# Reading a Nanobody Interface: Three Loops on a Helical Repeat Protein

The target is a tetratricopeptide repeat protein from Enterobacterales, a family built from stacked pairs of helices. The binder is a nanobody, a single antibody domain that makes contact mainly through three loops: CDR1, CDR2 and CDR3. Every structure and every effect on binding described here was computed, not measured, so each is plausible but remains a prediction.

Target sequence: SWIDQGVNLDEGMKMIRRAVDQRPDDGYIVDSLGWAYYRIGNFEEATKHLERAIDLKPEDPTINDHLGDAYWRVGRKLEARFQ

Starting binder sequence: QVQLQESGGGLVQAGGSLRLSCAASGNIGRILITGWYRQAPGKERELVASITRSGNTDYADSVKGRFTISRDNAKNTVYLQMNSLKPEDTAVYYCAALEPGLGIVNAYRPSSYNYWGQGTQVTVSS

Backbone model:
Amino acid sequence: SWIDQGVNLDEGMKMIRRAVDQRPDDGYIVDSLGWAYYRIGNFEEATKHLERAIDLKPEDPTINDHLGDAYWRVGRKLEARFQ
Amino acid sequence: QVQLQESGGGLVQAGGSLRLSCAASGNIGRILITGWYRQAPGKERELVASITRSGNTDYADSVKGRFTISRDNAKNTVYLQMNSLKPEDTAVYYCAALEPGLGIVNAYRPSSYNYWGQGTQVTVSS
Repeated sequence: SWIDQGVNLDEGMKMIRRAVDQRPDDGYIVDSLGWAYYRIGNFEEATKHLERAIDLKPEDPTINDHLGDAYWRVGRKLEARFQ
Repeated sequence: QVQLQESGGGLVQAGGSLRLSCAASGNIGRILITGWYRQAPGKERELVASITRSGNTDYADSVKGRFTISRDNAKNTVYLQMNSLKPEDTAVYYCAALEPGLGIVNAYRPSSYNYWGQGTQVTVSS
């Protein structure tokens, strides 16, 4: 089987985007997309999608954990750029 | 709808320790990040330490190695253990809590935080 990290991330992202296209208001699927962006280091896109996921499921503890971590990463990135 | 109550401040000699507590009550389920800020007279509030729901932490350079932020989820309380205190640590210490927002959120900036406590004075004498 095929294990190239770069190709695996690309295929995983395509699968998640297709799932979102099929169920755009499923909070758990939208969370998966946001978290996928988080794992590849795109924290800006992560926060965008995770904010949408939390709008769909406001009290979900996993989505809240993900969003908090994404906000944390965005803040660290912004502050590093200005030092 | 969220209330934050700080405690544990006081007067301490340089080299001493204090533990601040921030008890949260109300609709706390959406709090994502809790932070400690401090403000000395005539200065702007600055981040001291922050902790996420998942336990990730960050610290201002001036307090790294001396201060520790931690959380007790059963008590809905966040702590700031302050060791090796210096006169420069003298300030009012504020607990702040951040909820989901829209757009780019920067947990290092006070404007991103939705709720604030009334503050607790820490005075470190030389």

Residues are numbered sequentially along each chain, not by an antibody scheme.

In the starting model, all three loops sat on the target's helices. From CDR1, the binder's L32 lay against the target's N64, L67, G68 and Y71, and I33 against W72. From CDR2, T52, S54 and N56 hydrogen-bonded to the target's D69, while R53 and D58 formed salt bridges with D65 and R76. CDR3 covered the rest: L98 and V105 met Y71, P100 sat on I54 and L67, and N106 and Y108 reached toward L78, G75, R76 and E79.

In each round, substitutions were made in the best design so far, and the result was compared with it.

## CDR1 and the end of CDR3

The first round combined I33->N, Y108->I and R109->K. The binder's I33 rested on the target's W72, and Y108 lay across G75, R76 and E79; R109 had no steady contact. Together the changes were predicted to be strongly deleterious, so the starting design was kept. The model did not settle on a reliable placement, so there are no new contacts to read. One likely factor is the loss of apolar and aromatic surface at 33 and 108, but the three changes cannot be separated.

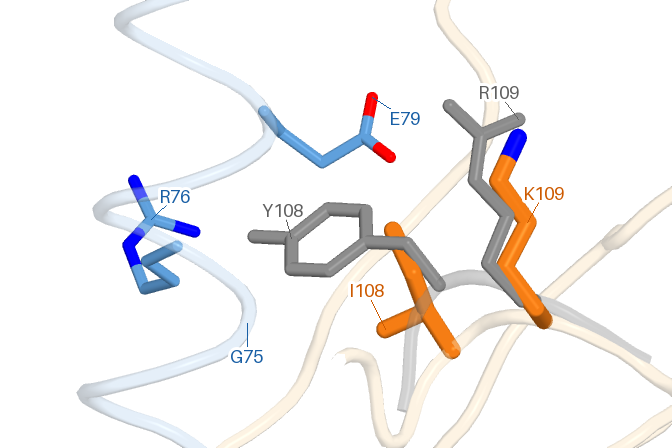
Y108->I and R109->K near the target's G75, R76 and E79; the old side chains are gray, the new ones orange and the target's residues blue. Only one of the repeated predictions is pictured each time, with dashes for its possible hydrogen bonds; only those that persist from model to model count as bonds in the text.

## The middle of CDR3 and its neighbors

The next round made one substitution, L102->R. The binder's L102 only grazed the target's E51. The arginine was predicted to be beneficial, and this became the best design so far. R102 formed a salt bridge with the target's D55, and that pairing of opposite charges is the probable reason for the gain.

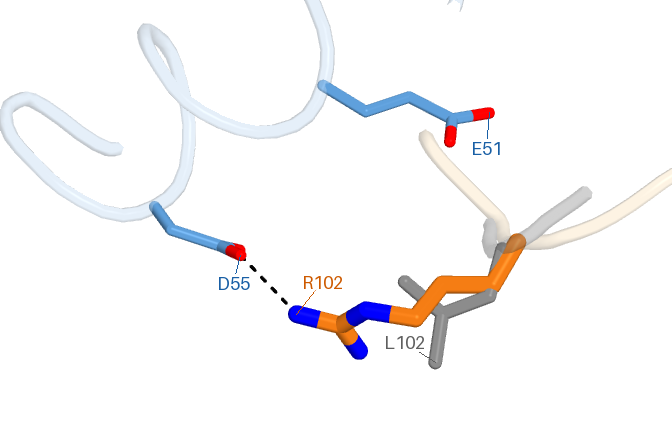
L102->R near the target's E51 and D55.

R53->Y was then paired with N106->R. The binder's R53 lay against N64 and D65 and formed a salt bridge with D65; N106 touched L78 and hydrogen-bonded to E79. By the model, the pair was far less likely to bind, and it was not carried forward. The whole binder shifted to a different pose, in which Y53 met V74 and R106 formed a salt bridge with E59. Losing the charge pair with D65 may have contributed, but with two changes and a new pose, the cause stays open.

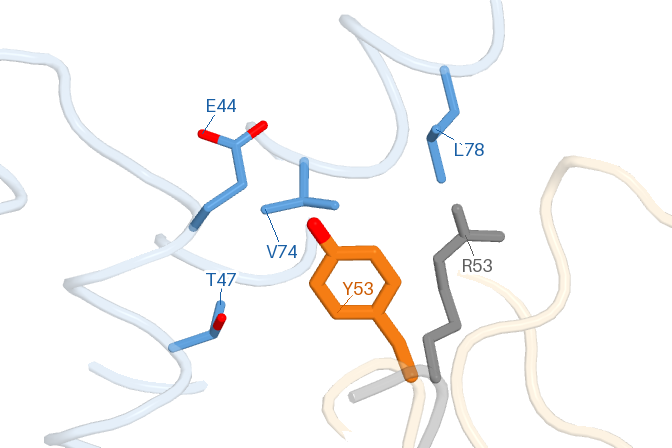
R53->Y, with the old binder laid onto the new pose, near the target's E44, T47, V74 and L78.

Y108->V was tested alone. As before, this tyrosine covered the target's G75, R76 and E79. The substitution was computed to be unfavorable, and the best design so far stood. V108 kept only the contact with E79, presumably because valine is too small to cover what the tyrosine ring did.

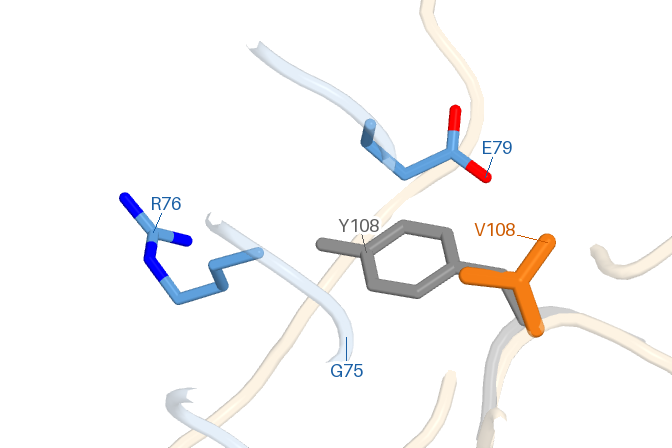
Y108->V near the target's G75, R76 and E79.

## CDR1 and CDR2 around W72

L32->D and T52->S came together. The binder's L32 nestled among N64, L67, G68 and Y71, while T52 now touched only W72. The pair was predicted to be strongly deleterious and was dropped. No trustworthy placement emerged. A plausible reason is that aspartate put a charge where leucine had made apolar contact, although this round alone cannot clear the serine.

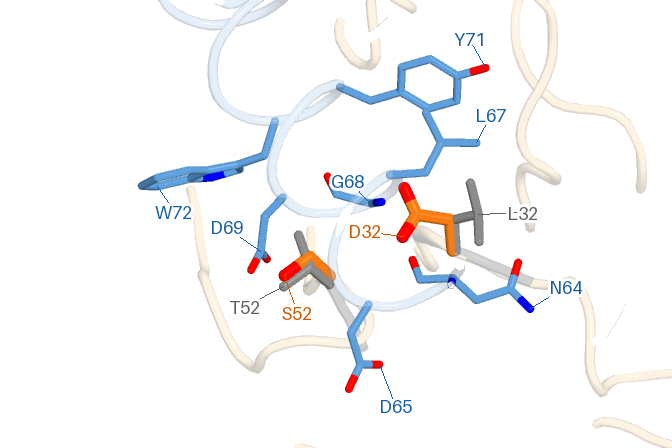
L32->D and T52->S, with the variant laid onto the earlier design's pose, near the target's N64, D65, L67, G68, D69, Y71 and W72.

D58->L followed. The binder's D58 touched and hydrogen-bonded to the target's W72 and formed a salt bridge with R76. Leucine was computed to be highly unfavorable, leaving the best design so far unchanged. Again the model gave no dependable pose. Leucine cannot carry the negative charge that paired with R76, which probably explains much of the loss.

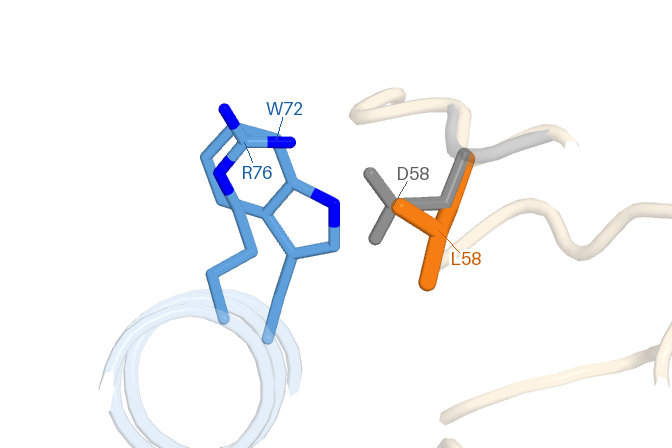
D58->L, with the variant laid onto the earlier design's pose, near the target's W72 and R76.

## The CDR2 tip

Three substitutions were combined next: S54->R, N56->F and G101->S. The binder's S54 and N56 both hydrogen-bonded to the target's D69, and N56 also touched W72. In CDR3, G101 hydrogen-bonded to Y71 through its backbone. The trio was predicted to be beneficial and became the best design so far. R54 lay against D65 and formed a salt bridge with D69, F56 rested on D69 and W72, and S101 kept the backbone bond. The added charge pairing may have helped, but the round does not show which change mattered.

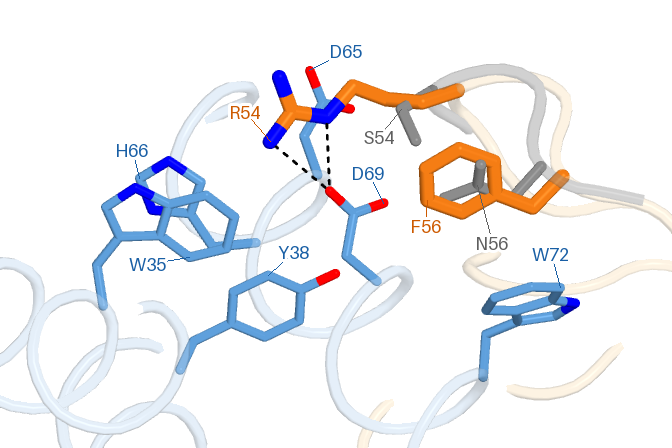
S54->R and N56->F near the target's W35, Y38, D65, H66, D69 and W72.

F56->V then probed one of those positions alone. The binder's F56 was in contact with the target's D69 and W72. Valine made the design far less likely to bind, by the model, so phenylalanine stayed. V56 still touched W72 but no longer D69, and the binder's I33 gained a contact with W72. Valine's smaller size may be to blame, though the modest change in contacts does not fully account for so large a drop.

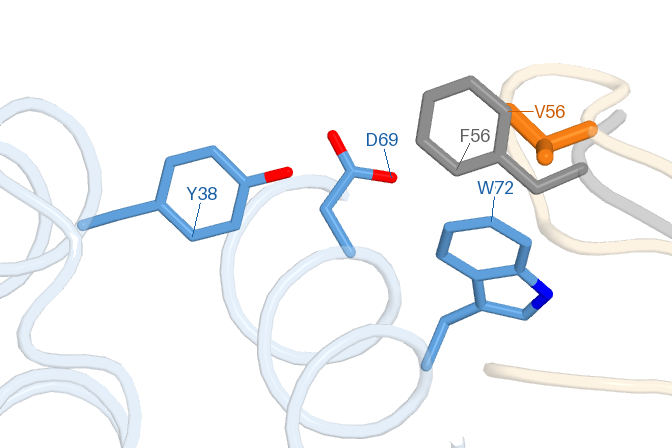
F56->V near the target's Y38, D69 and W72.

## The outer contacts of CDR1 and CDR3

G29->E placed a charged side chain where the binder's glycine had only skimmed the target's E59 and N64. It was predicted to be neutral, and the best design so far was retained. E29 made the same slight contacts, which suggests that this position sits too far out to matter much.

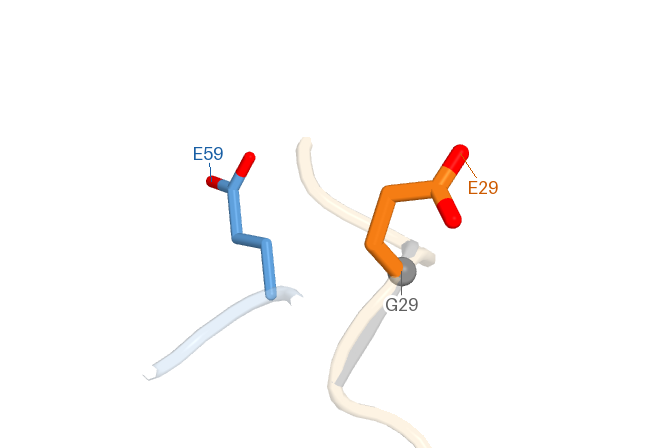
G29->E near the target's E59.

N106->H came next. The binder's N106 touched the target's L78 and hydrogen-bonded to E79. Histidine was computed to be strongly unfavorable, and asparagine was kept. H106 held on to L78 but lost the bond to E79. That loss may have played a part, yet it seems small beside the predicted penalty.

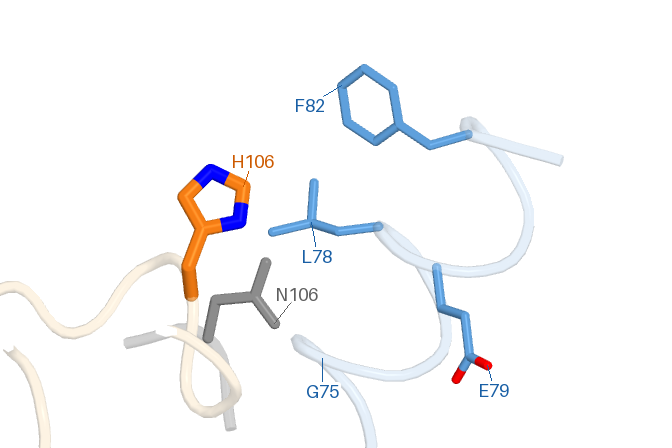
N106->H near the target's G75, L78, E79 and F82.

## CDR3 beside W72

T52->S returned, now with A107->W. The binder's T52 touched the target's W72, and A107 had no steady contact at all. The pair was more likely to bind, by the model, and became the best design so far. S52 kept its contact with W72. The side chain of W107 hydrogen-bonded to the backbone of Y71 and W72 and covered W72, G75 and R76. Nearby, the binder's I33 and S50 now met W72, and Y108 hydrogen-bonded to R76, while F56 let go of D69 and N106 lost its bond to E79. The likeliest reason for the gain is the large aromatic surface added at 107, though the serine was not tested separately.

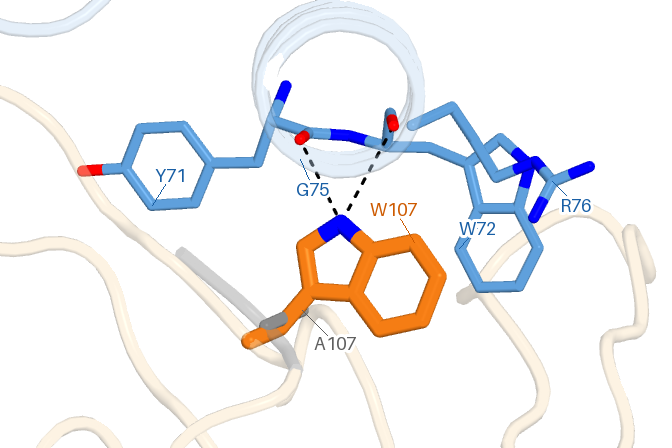
A107->W near the target's Y71, W72, G75 and R76.

F56->N was then joined to Y108->G. The binder's F56 rested on the target's W72; Y108 touched G75 and E79 and hydrogen-bonded to R76. The combination was predicted to be deleterious and was set aside. N56 still reached W72, but G108 merely brushed E79. Glycine has no side chain to replace the tyrosine's contacts, a probable cause, although N56 may share the blame.

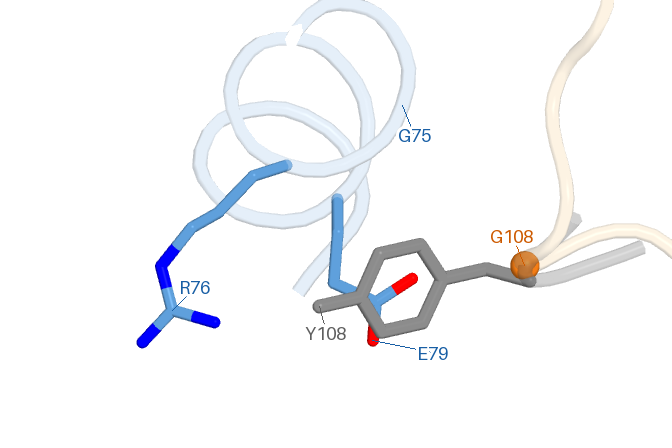
Y108->G near the target's G75, R76 and E79.

## Arginines and apolar contacts across the loops

One round replaced three arginines: R30->V, R54->M and R102->H. The side chain of the binder's R30 hydrogen-bonded to the backbone of P58 and lay against E59; R54 touched D65 and formed a salt bridge with D69; R102 formed one with D55. The result was computed to be highly unfavorable, and all three arginines stayed. V30 grazed P58 and N64, M54 kept only D65, and H102 touched E51 and hydrogen-bonded to D55. Less positive charge facing an acidic surface is the natural suspect, but no single arginine can be singled out.

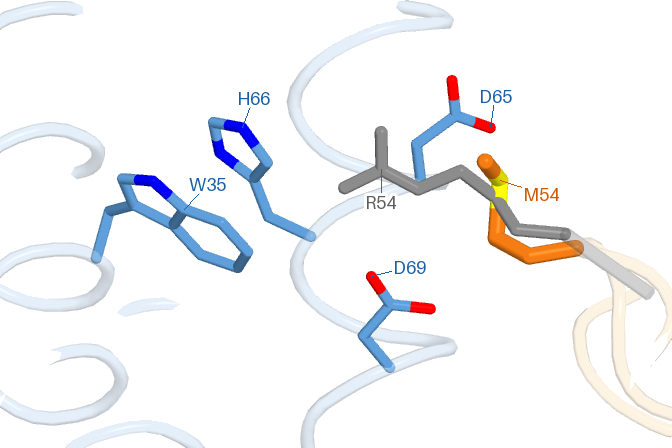
R54->M near the target's W35, D65, H66 and D69.

The next combination was F56->L, E99->N and P100->L. The binder's F56 lay on the target's W72, E99 just reached Y71, and P100 sat on I54 and L67. The trio was less likely to bind, by the model, so the best design so far was unchanged. L56 kept W72, N99 touched nothing steadily, and L100 exchanged L67 for E51 while holding I54. R54 even gained a contact with D69. Losing the apolar contact with L67 may have hurt, but the contacts do not settle the matter.

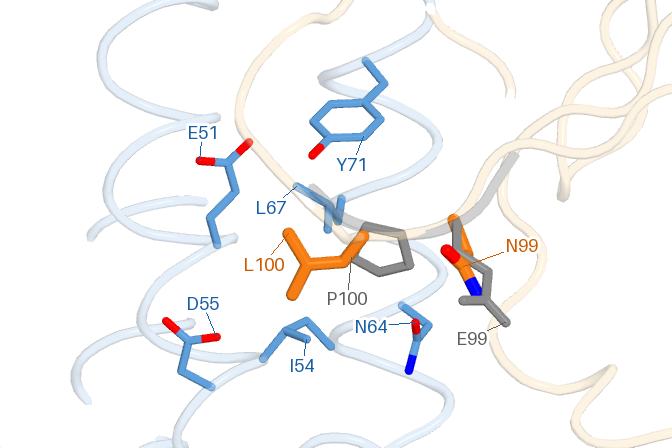
P100->L and E99->N near the target's E51, I54, D55, N64, L67 and Y71.

## Position 56 and its surroundings

F56->H tested the CDR2 position by itself, where the binder's phenylalanine lay against the target's W72. The change was predicted to be neutral, and F56 was kept. H56 made the same contact, and its ring may be an adequate stand-in.

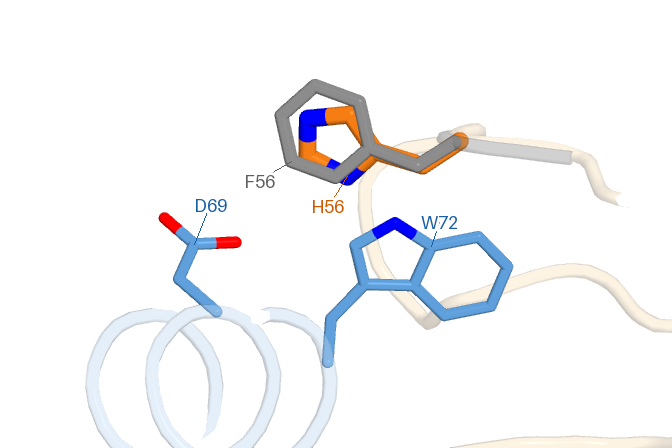
F56->H near the target's D69 and W72.

N27->Q was paired with W107->Y. The binder's N27 lightly touched the target's E59, while W107 hydrogen-bonded to the backbone of Y71 and W72 and covered W72, G75 and R76. No real change was predicted, and the best design so far stood. Q27 lost its slight contact. Y107 lost both hydrogen bonds but still covered the same three residues, which hints that the aromatic surface matters more than those bonds.

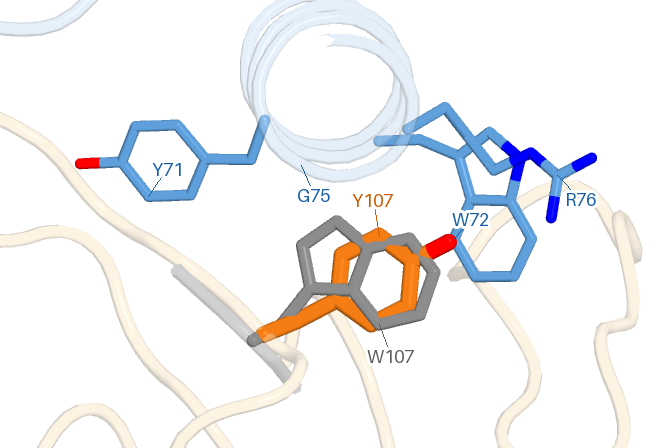
W107->Y near the target's Y71, W72, G75 and R76.

F56->R again changed only the residue resting on the target's W72. This, too, was computed to be neutral, and phenylalanine remained. R56 kept the contact with W72 despite lying close to the target's R73, which has the same charge. Arginine's long side chain may offset that repulsion.

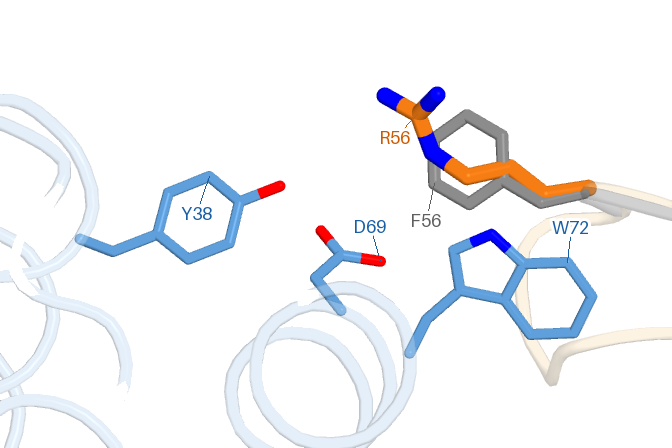
F56->R near the target's Y38, D69 and W72.

Finally, S50->N, F56->Q and G103->S were combined. The binder's S50 and F56 both touched the target's W72, and G103 only skimmed E51. Together they were predicted to be deleterious, so none was adopted. N50 and Q56 kept W72, and S103 had no steady contact. R54 gained a contact with D69, while Y108 lost its hydrogen bond to R76. That lost bond may matter, but the contacts do not show which substitution was responsible.

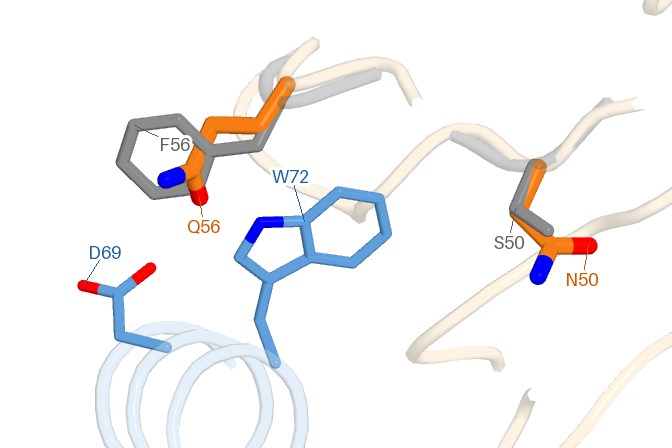
F56->Q and S50->N near the target's D69 and W72.

## The whole interface

The overall best was the design that gained S52 and W107. It differs from the start by T52->S, S54->R, N56->F, G101->S, L102->R and A107->W, and it is predicted to bind far better.

Final binder sequence: QVQLQESGGGLVQAGGSLRLSCAASGNIGRILITGWYRQAPGKERELVASISRRGFTDYADSVKGRFTISRDNAKNTVYLQMNSLKPEDTAVYYCAALEPSRGIVNWYRPSSYNYWGQGTQVTVSS

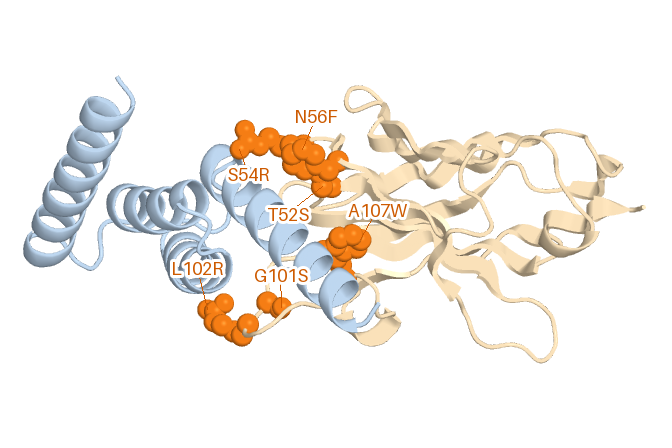
The whole final complex, with the target in pale blue, the binder in pale orange and the side chains that differ from the start as orange spheres.

## What this target wants from a binder

The predictions favor positive charge opposite the target's acidic residues. Arginine at 102, facing D55, has the clearest support because it was tested alone. Arginines at 30, 53 and 54 fit the same pattern, but they were changed only in combinations. Position 58 calls for the reverse: an aspartate to meet the target's R76, and not leucine.

Around the target's W72 and its neighbors, the predictions favor broad side chains. At 107, tryptophan and tyrosine appeared about equally good. At 108, tyrosine is the safe choice: valine alone was worse, and isoleucine and glycine appeared only in losing combinations. Position 56 is more forgiving, with phenylalanine, histidine and arginine predicted to be similar. Valine there was much worse in an earlier design, while leucine, asparagine and glutamine were never tested alone.

Leucine at 32 suits its partly apolar surroundings. Aspartate there is best avoided, especially since the serine that accompanied it later appeared in an improved design. Asparagine at 106 is worth keeping, although its contacts do not fully explain why. Proline at 100 and isoleucine at 33 also look worth keeping, with less certainty. Position 29, at the rim, tolerated a change and is unlikely to repay much effort.